# Designing a minibinder against a plasmid activator protein

The site on the plasmid replication, integration and excision activator from Micromonosporaceae posed a mixed chemical problem. It consisted mostly of loops, with hydrophobic side chains scattered among charged residues and exposed backbone. A binder had to cover the nonpolar surface without leaving polar groups buried and unpaired.

The target sequence: MGINPKSMIPIRFELMFSHGAQLITAIEPVMEFENGKSTGRQKVDQGTGEPIWSCTVLDNDPDTRGPAKSVKVQILSRVQPVPPSPIKVPGTSIEVTPVEFEGMAIRPYVAQVMEGRYKVAYSVFARDIVAPAPADFTPAGK

The starting design, a 66-residue minibinder with two helices: MSEEEEERREDRNFSRSRREFNRLLERFMVRGEPASPEDERRLRRNLRAFRRYDRYQERKARRRNR

Predicted starting complex, target first:
Amino acid sequence: MGINPKSMIPIRFELMFSHGAQLITAIEPVMEFENGKSTGRQKVDQGTGEPIWSCTVLDNDPDTRGPAKSVKVQILSRVQPVPPSPIKVPGTSIEVTPVEFEGMAIRPYVAQVMEGRYKVAYSVFARDIVAPAPADFTPAGK
Amino acid sequence: MSEEEEERREDRNFSRSRREFNRLLERFMVRGEPASPEDERRLRRNLRAFRRYDRYQERKARRRNR
């Protein structure tokens, strides 16, 4: 038995996003490119054979010294994922979309930070996007 | 502007917007404080900054995949 080089490491949502997450982009198909041009076909994950969708979430972790980046999540699904409905920030017209992911996994890779310096980074995958449990919206601060 | 300078600026702008956004959300959604029109404008500005940062990250990723 050999390990598939495209293998993903399962991870729980709560371990990856211990303070929850919010969707900040639409969920879009990832398009396949050939010779610098889109082929018009949606990219397929080689390890699972599933079409790839992409979105970006904001990590609700309040630690201001942690990573200052949004997190891209690739959803592997034959059907276009439907995000949960947004909720309104009280007293404003601003909407936020708290989300969770099911079937999460990561794929580590080596990323160059600067010349001669590298770090381990992770591609983040999921099988579905869902609304958080009703009692679990936890924004920054606690 | 060099690629390194652009990256530092983009990371700094995103970090600032994220901290402000999260602090405002805690005030309004956890502590129940009323939001002012100024607070609403800040939240909207932060959301725009997140979308700008996402587009920057996509451009950067495409350059590195060549």
């Amino acid at each position: 038995m050999g390990i598939n080089p495209k293998s993903m490491i399962p991870i729980r949502f709560e371990l990856m996003f211990s303070h929850g997450a919010q969707l900040i982009t639409a969920i879009e198909p990832v398009m396949e490119f050939e010779n610098g041009k889109s082929t018009g076909r949606q990219k397929v994950d080689q390890g699972t054979g599933e079409p790839i969708w992409s979105c970006t979430v904001l990590d609700n972790d309040p630690d201001t010294r942690g990573p200052a980046k949004s997190v891209k999540v690739q959803i592997l699904s034959r059907v276009q994922p439907v995000p949960p409905s947004p909720i309104k920030v009280p007293g404003t017209s601003i909407e936020v979309t708290p989300v969770e992911f099911e079937g999460m996994a990561i794929r580590p890779y080596v990323a160059q930070v600067m010349e001669g310096r590298y770090k381990v980074a992770y591609s983040v995958f999921a099988r579905d996007i869902v609304a958080p449990a009703p009692a679990d919206f936890t924004p920054a601060g606690k | 502007m060099s690629e390194e300078e652009e990256e530092r600026r983009e990371d700094r702008n995103f970090s600032r917007s994220r901290r402000e956004f999260n602090r405002l959300l805690e005030r309004f959604m956890v502590r129940g404080e009323p939001a002012s029109p100024e607070d609403e404008r800040r939240l909207r500005r932060n959301l725009r900054a997140f979308r700008r940062y996402d587009r920057y990250q996509e451009r950067k990723a495409r350059r590195r995949n060549r």

All structures and binding outcomes here were computed by a predictive model rather than measured. Each variant was made from the best design at that point, called the parent, and all mutations were in the binder.

## 1. L47I

L47I was predicted to leave the binder about as potent as its parent, the starting design. On helix 2, leucine and isoleucine alike only grazed target I94 and E95, so the branching probably mattered little. Binder M29 lost its packing on target F137, and the parent was retained.

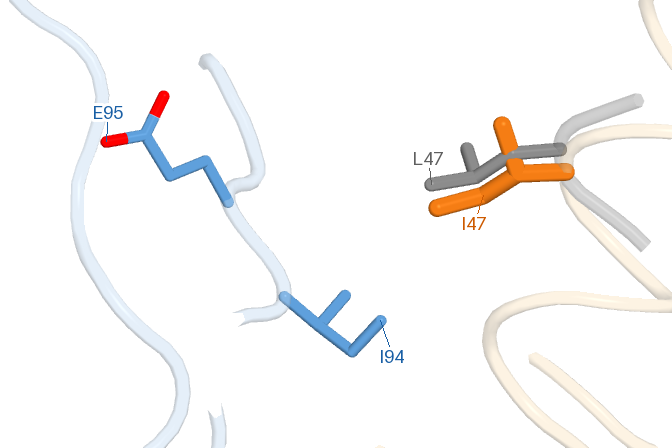
L47I beside target I94 and E95, with the old side chain gray, the new one orange and target residues blue. Only one of the repeated predictions is pictured each time, with dashes for its possible hydrogen bonds; a bond that most other predictions lack is treated as absent in the text.

## 2. L47H

The L47H mutation compromised predicted affinity and was dropped. Histidine also just brushed target I94 and E95, while binder M29 and D54 stopped packing on target F137 and T56, respectively. Since isoleucine was tolerated despite the same F137 loss, this position may prefer an aliphatic side chain to a polar ring.

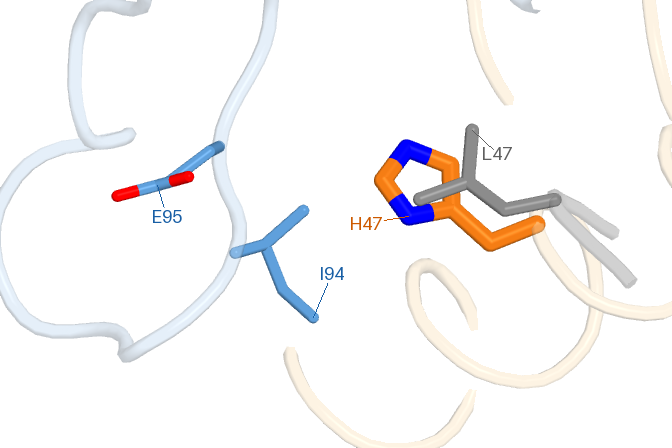
L47H beside target I94 and E95.

## 3. F50E

For the F50E variant, modelled binding deteriorated sharply, and the parent stayed. The phenylalanine on helix 2 had rested on target I24 and L58; with glutamate, the binder could not be placed reliably. A charge facing these hydrophobic residues would probably shed water without gaining a partner.

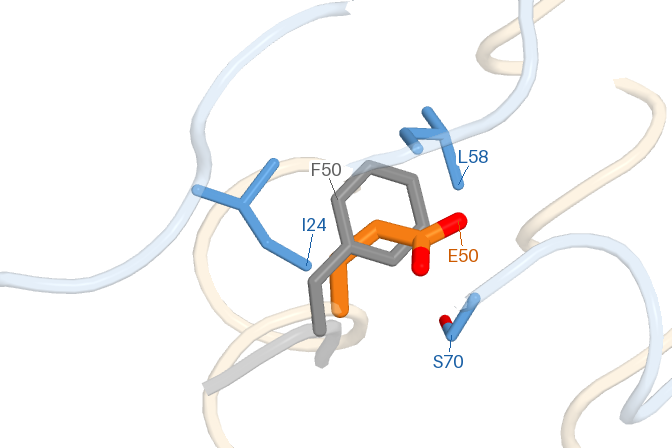
F50E with target I24, L58 and S70.

## 4. E40P

Taken on its own, E40P appeared to strongly disfavor computed binding and was discarded. E40, on helix 2, had packed against target T92 and I94 and hydrogen-bonded to the side chain and backbone of target S93. The variant had no dependable bound arrangement. Proline cannot make those bonds and may also have distorted the helix.

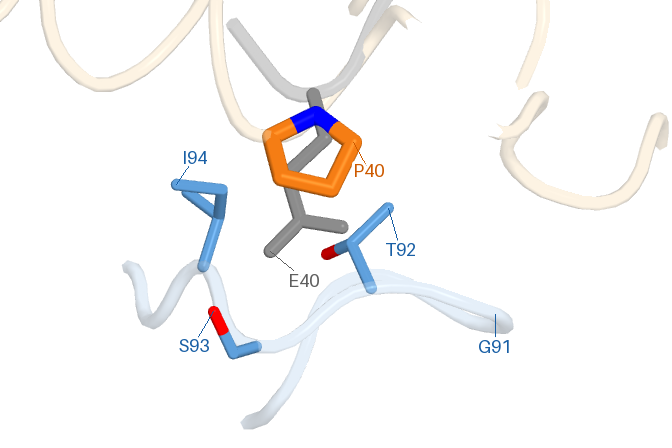
E40P overlaid on the parent's pose, with target G91, T92, S93 and I94.

## 5. R51Q

R51Q left the binder roughly equal to the parent in predicted potency. The helix 2 arginine had skimmed target I24 and T25, whereas glutamine hydrogen-bonded to the I24 backbone. That bond may merely have replaced one with water. The mutation was not kept.

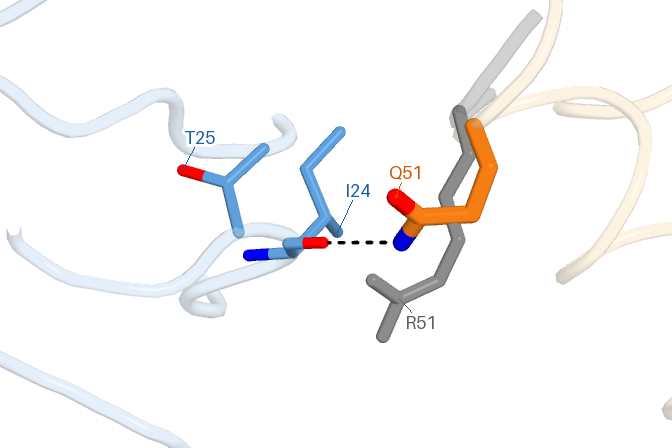
R51Q near target I24 and T25.

## 6. F28L

The F28L mutation boosted predicted affinity, and this variant became the parent. Both side chains packed from helix 1 onto target V89. Elsewhere, binder A35 gained contact with target G91 and binder Y53 with target S70, while binder M29 lost target F137. The smaller leucine may have let neighboring parts of the binder settle closer.

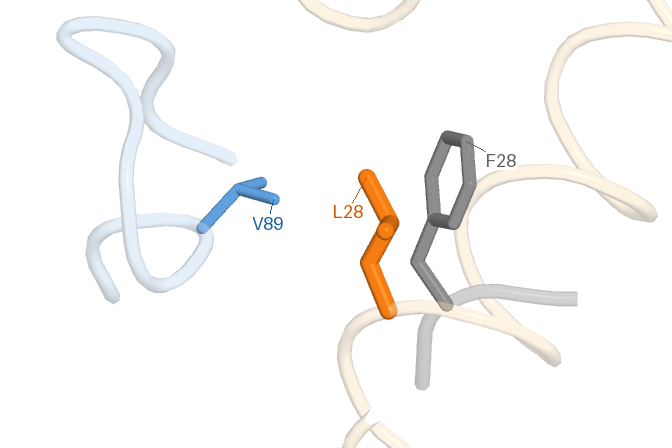
F28L against target V89.

## 7. F50M

For the F50M variant, predicted binding persisted nearly unchanged, so F50 stayed. Methionine reached target L58 but not I24, and binder F14 also lost L58. New contacts, including a salt bridge from binder D54 to target K72, may have compensated. Set beside F50E, this suggested that hydrophobicity mattered more here than aromaticity.

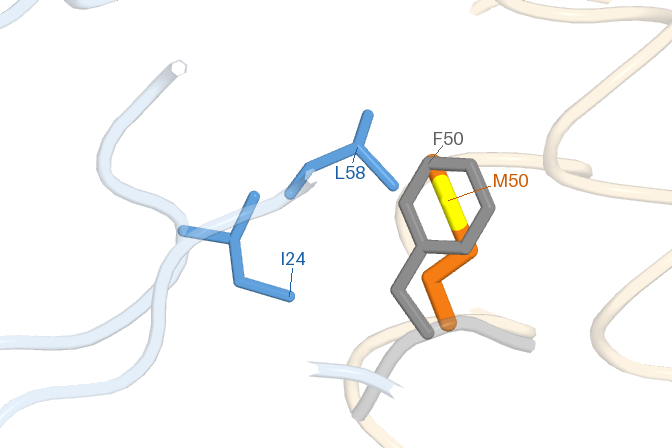
F50M with target I24 and L58.

## 8. A35F

By itself, A35F appeared to weigh heavily against modelled binding and was rejected. Alanine, in the loop between the binder's helices, had nestled against target G91, but phenylalanine yielded no trustworthy complex. There was probably no room for a ring where the two loops met.

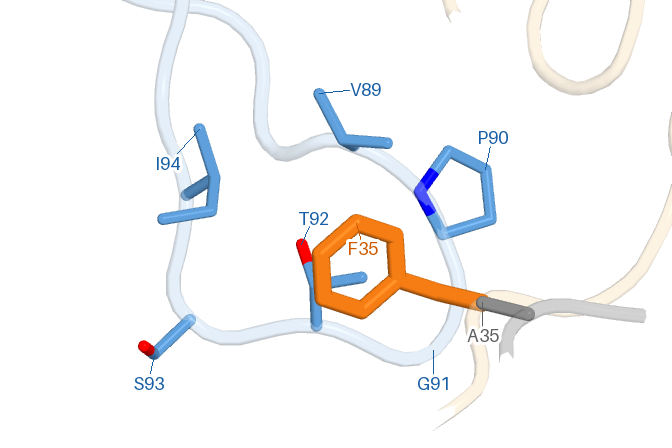
A35F overlaid on the parent's pose, with target V89 through I94.

## 9. E40S

E40S was predicted to make the binder less potent and was not kept. Serine still touched target T92 but lost the packing on I94 and the hydrogen bonds to S93, although binder L43 gained contact with target V89. Polarity alone seemed insufficient without glutamate's reach or carboxylate.

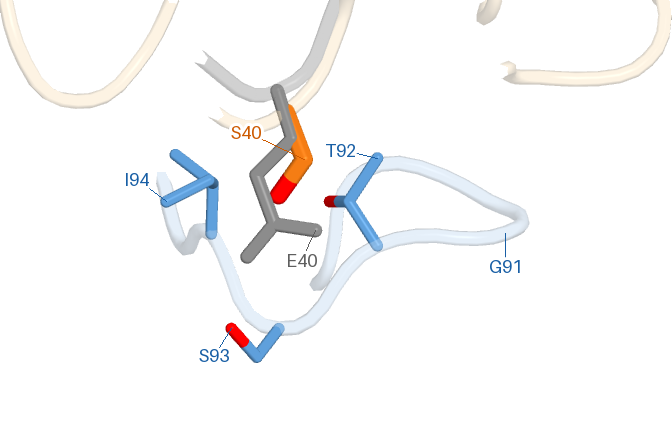
E40S with target G91, T92, S93 and I94.

## 10. N22L

The N22L mutation raised computed affinity and joined F28L in the parent. On helix 1, asparagine had scarcely reached target Q22 and N60, whereas leucine packed against N60. Binder L25 also gained target P139, and binder M29 regained target F137. Leucine may have extended the helix's nonpolar face, and it generally suits helices better than asparagine.

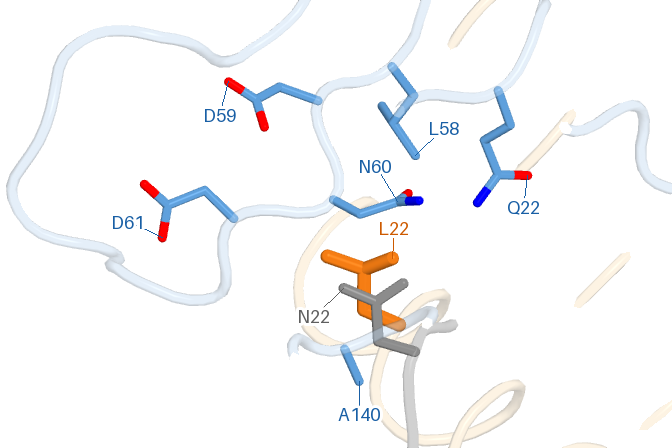
N22L among target Q22, L58, D59, N60, D61 and A140.

## 11. R18H

For the R18H variant, binding was expected to stay about level, and arginine was retained. From helix 1, histidine preserved the packing on target L58 and K69 and the hydrogen bond to the D59 backbone, but not that to D61. Binder F14 and Y53 lost target A68, while binder M29 gained target I87. The D61 bond therefore seemed dispensable or readily offset.

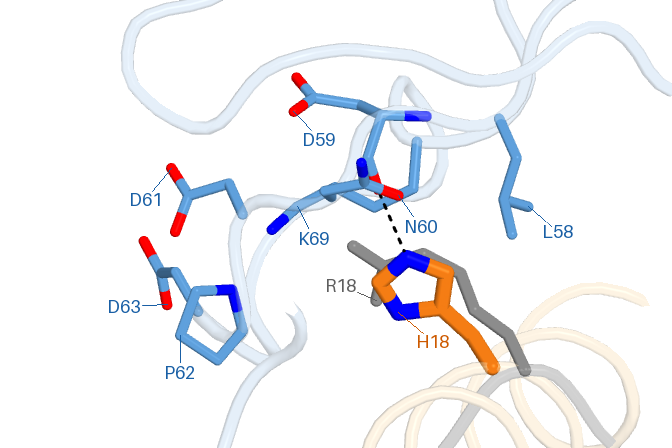
R18H with target L58 through D63 and K69.

## 12. R66Q

On its own, R66Q appeared binding-neutral in the prediction and was not adopted. Neither residue made lasting contact with the target from the binder's C-terminus, which probably explained why losing the charge mattered so little.

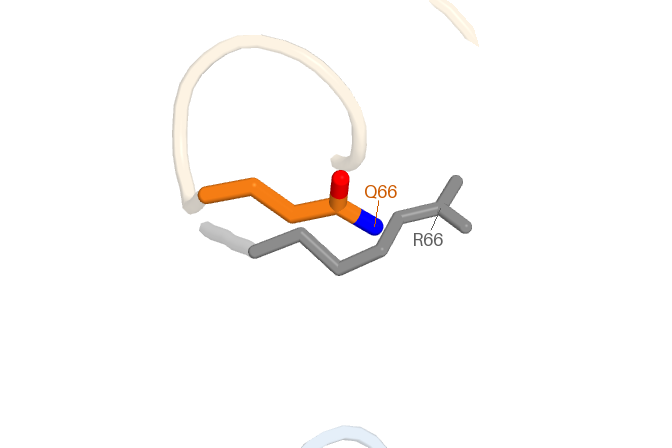
R66Q, with no target residue close enough to draw.

## 13. R64T

R64T left predicted potency close to that of the parent, which was retained. Arginine, late in helix 2, had only grazed target Q112, and threonine made no persistent contact. Binder M29 gained target I87. The arginine apparently contributed little in this parent.

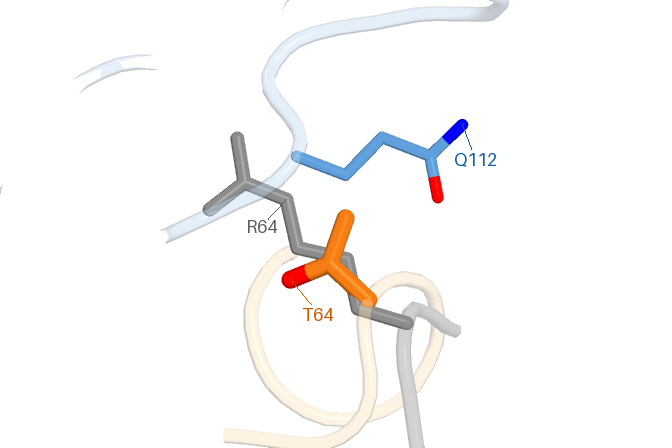
R64T near target Q112, with the parent overlaid on the variant's pose.

## 14. L25W

The L25W mutation weakened modelled affinity and was dropped. The helix 1 leucine had packed on target V96 and P139; tryptophan kept V96 but traded P139 for target Q22. Binder F21 gained target Q22 and V96, but binder M29 lost V96 and F137, and binder F14 lost target A68. The bulky ring may have displaced useful packing nearby.

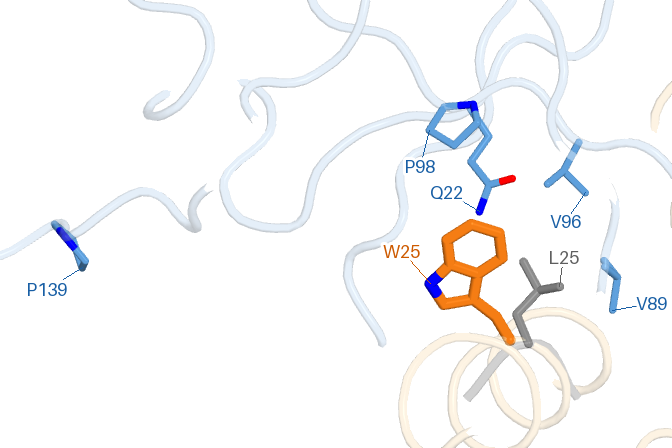
L25W among target Q22, V89, V96, P98 and P139.

## 15. E26Y

For the E26Y variant, computed binding held about steady, and the parent stood. Glutamate on helix 1 had lightly touched target P139 and A140, while tyrosine lay against A140 and G141. Binder M29 gained target P139 and binder D54 formed a salt bridge with target K72, but binder F14 and Y53 lost target A68. Gains and losses may have cancelled.

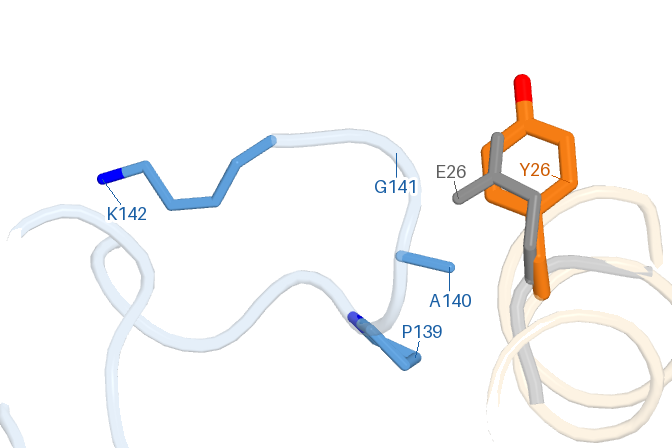
E26Y beside target P139, A140, G141 and K142.

## 16. S15R

Taken alone, S15R appeared to favor predicted binding and was carried forward. Serine on helix 1 had made no stable contact, whereas arginine hydrogen-bonded to the backbone of target T64 and G66. Its length probably brought hydrogen-bond donors within reach of that loop's carbonyls.

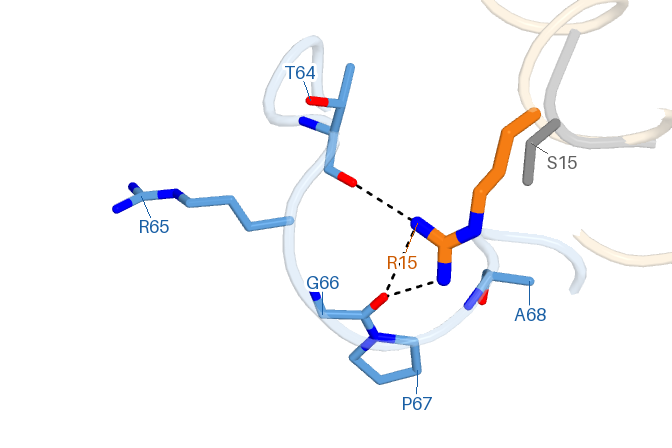
S15R beside target T64 through A68.

## What the target wants from a binder

The best design overall was F28L/N22L/S15R, predicted to bind far better than the start.

Its sequence: MSEEEEERREDRNFRRSRREFLRLLERLMVRGEPASPEDERRLRRNLRAFRRYDRYQERKARRRNR

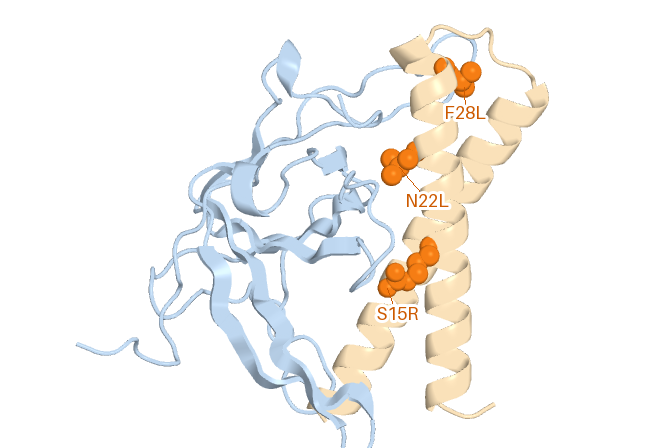
The final complex, with the target pale blue, the binder pale orange and the F28L/N22L/S15R side chains as orange spheres.

The predictions favored medium-sized hydrophobic side chains along helix 1: binder L22 on target N60, L25 on target V96 and L28 on target V89. Binder position 50 needed a nonpolar residue against target L58, with phenylalanine and methionine serving about equally.

They also favored long polar side chains that reached the target's loops: binder R15 to the backbone of T64 and G66, and binder E40 to S93. Binder position 18 bonded to the target D59 backbone as either arginine or histidine. Other binder residues, including F14, M29, R44, D54 and E58, contacted the target but were never varied, so their preferences remained unknown.

The predictions argued most strongly against glutamate at binder position 50, proline at 40 and a bulky ring at 35. They also disfavored serine at 40, tryptophan at 25 and histidine at 47. The substitutions tried at 26, 51, 64 and 66 made little difference, even where they added a contact.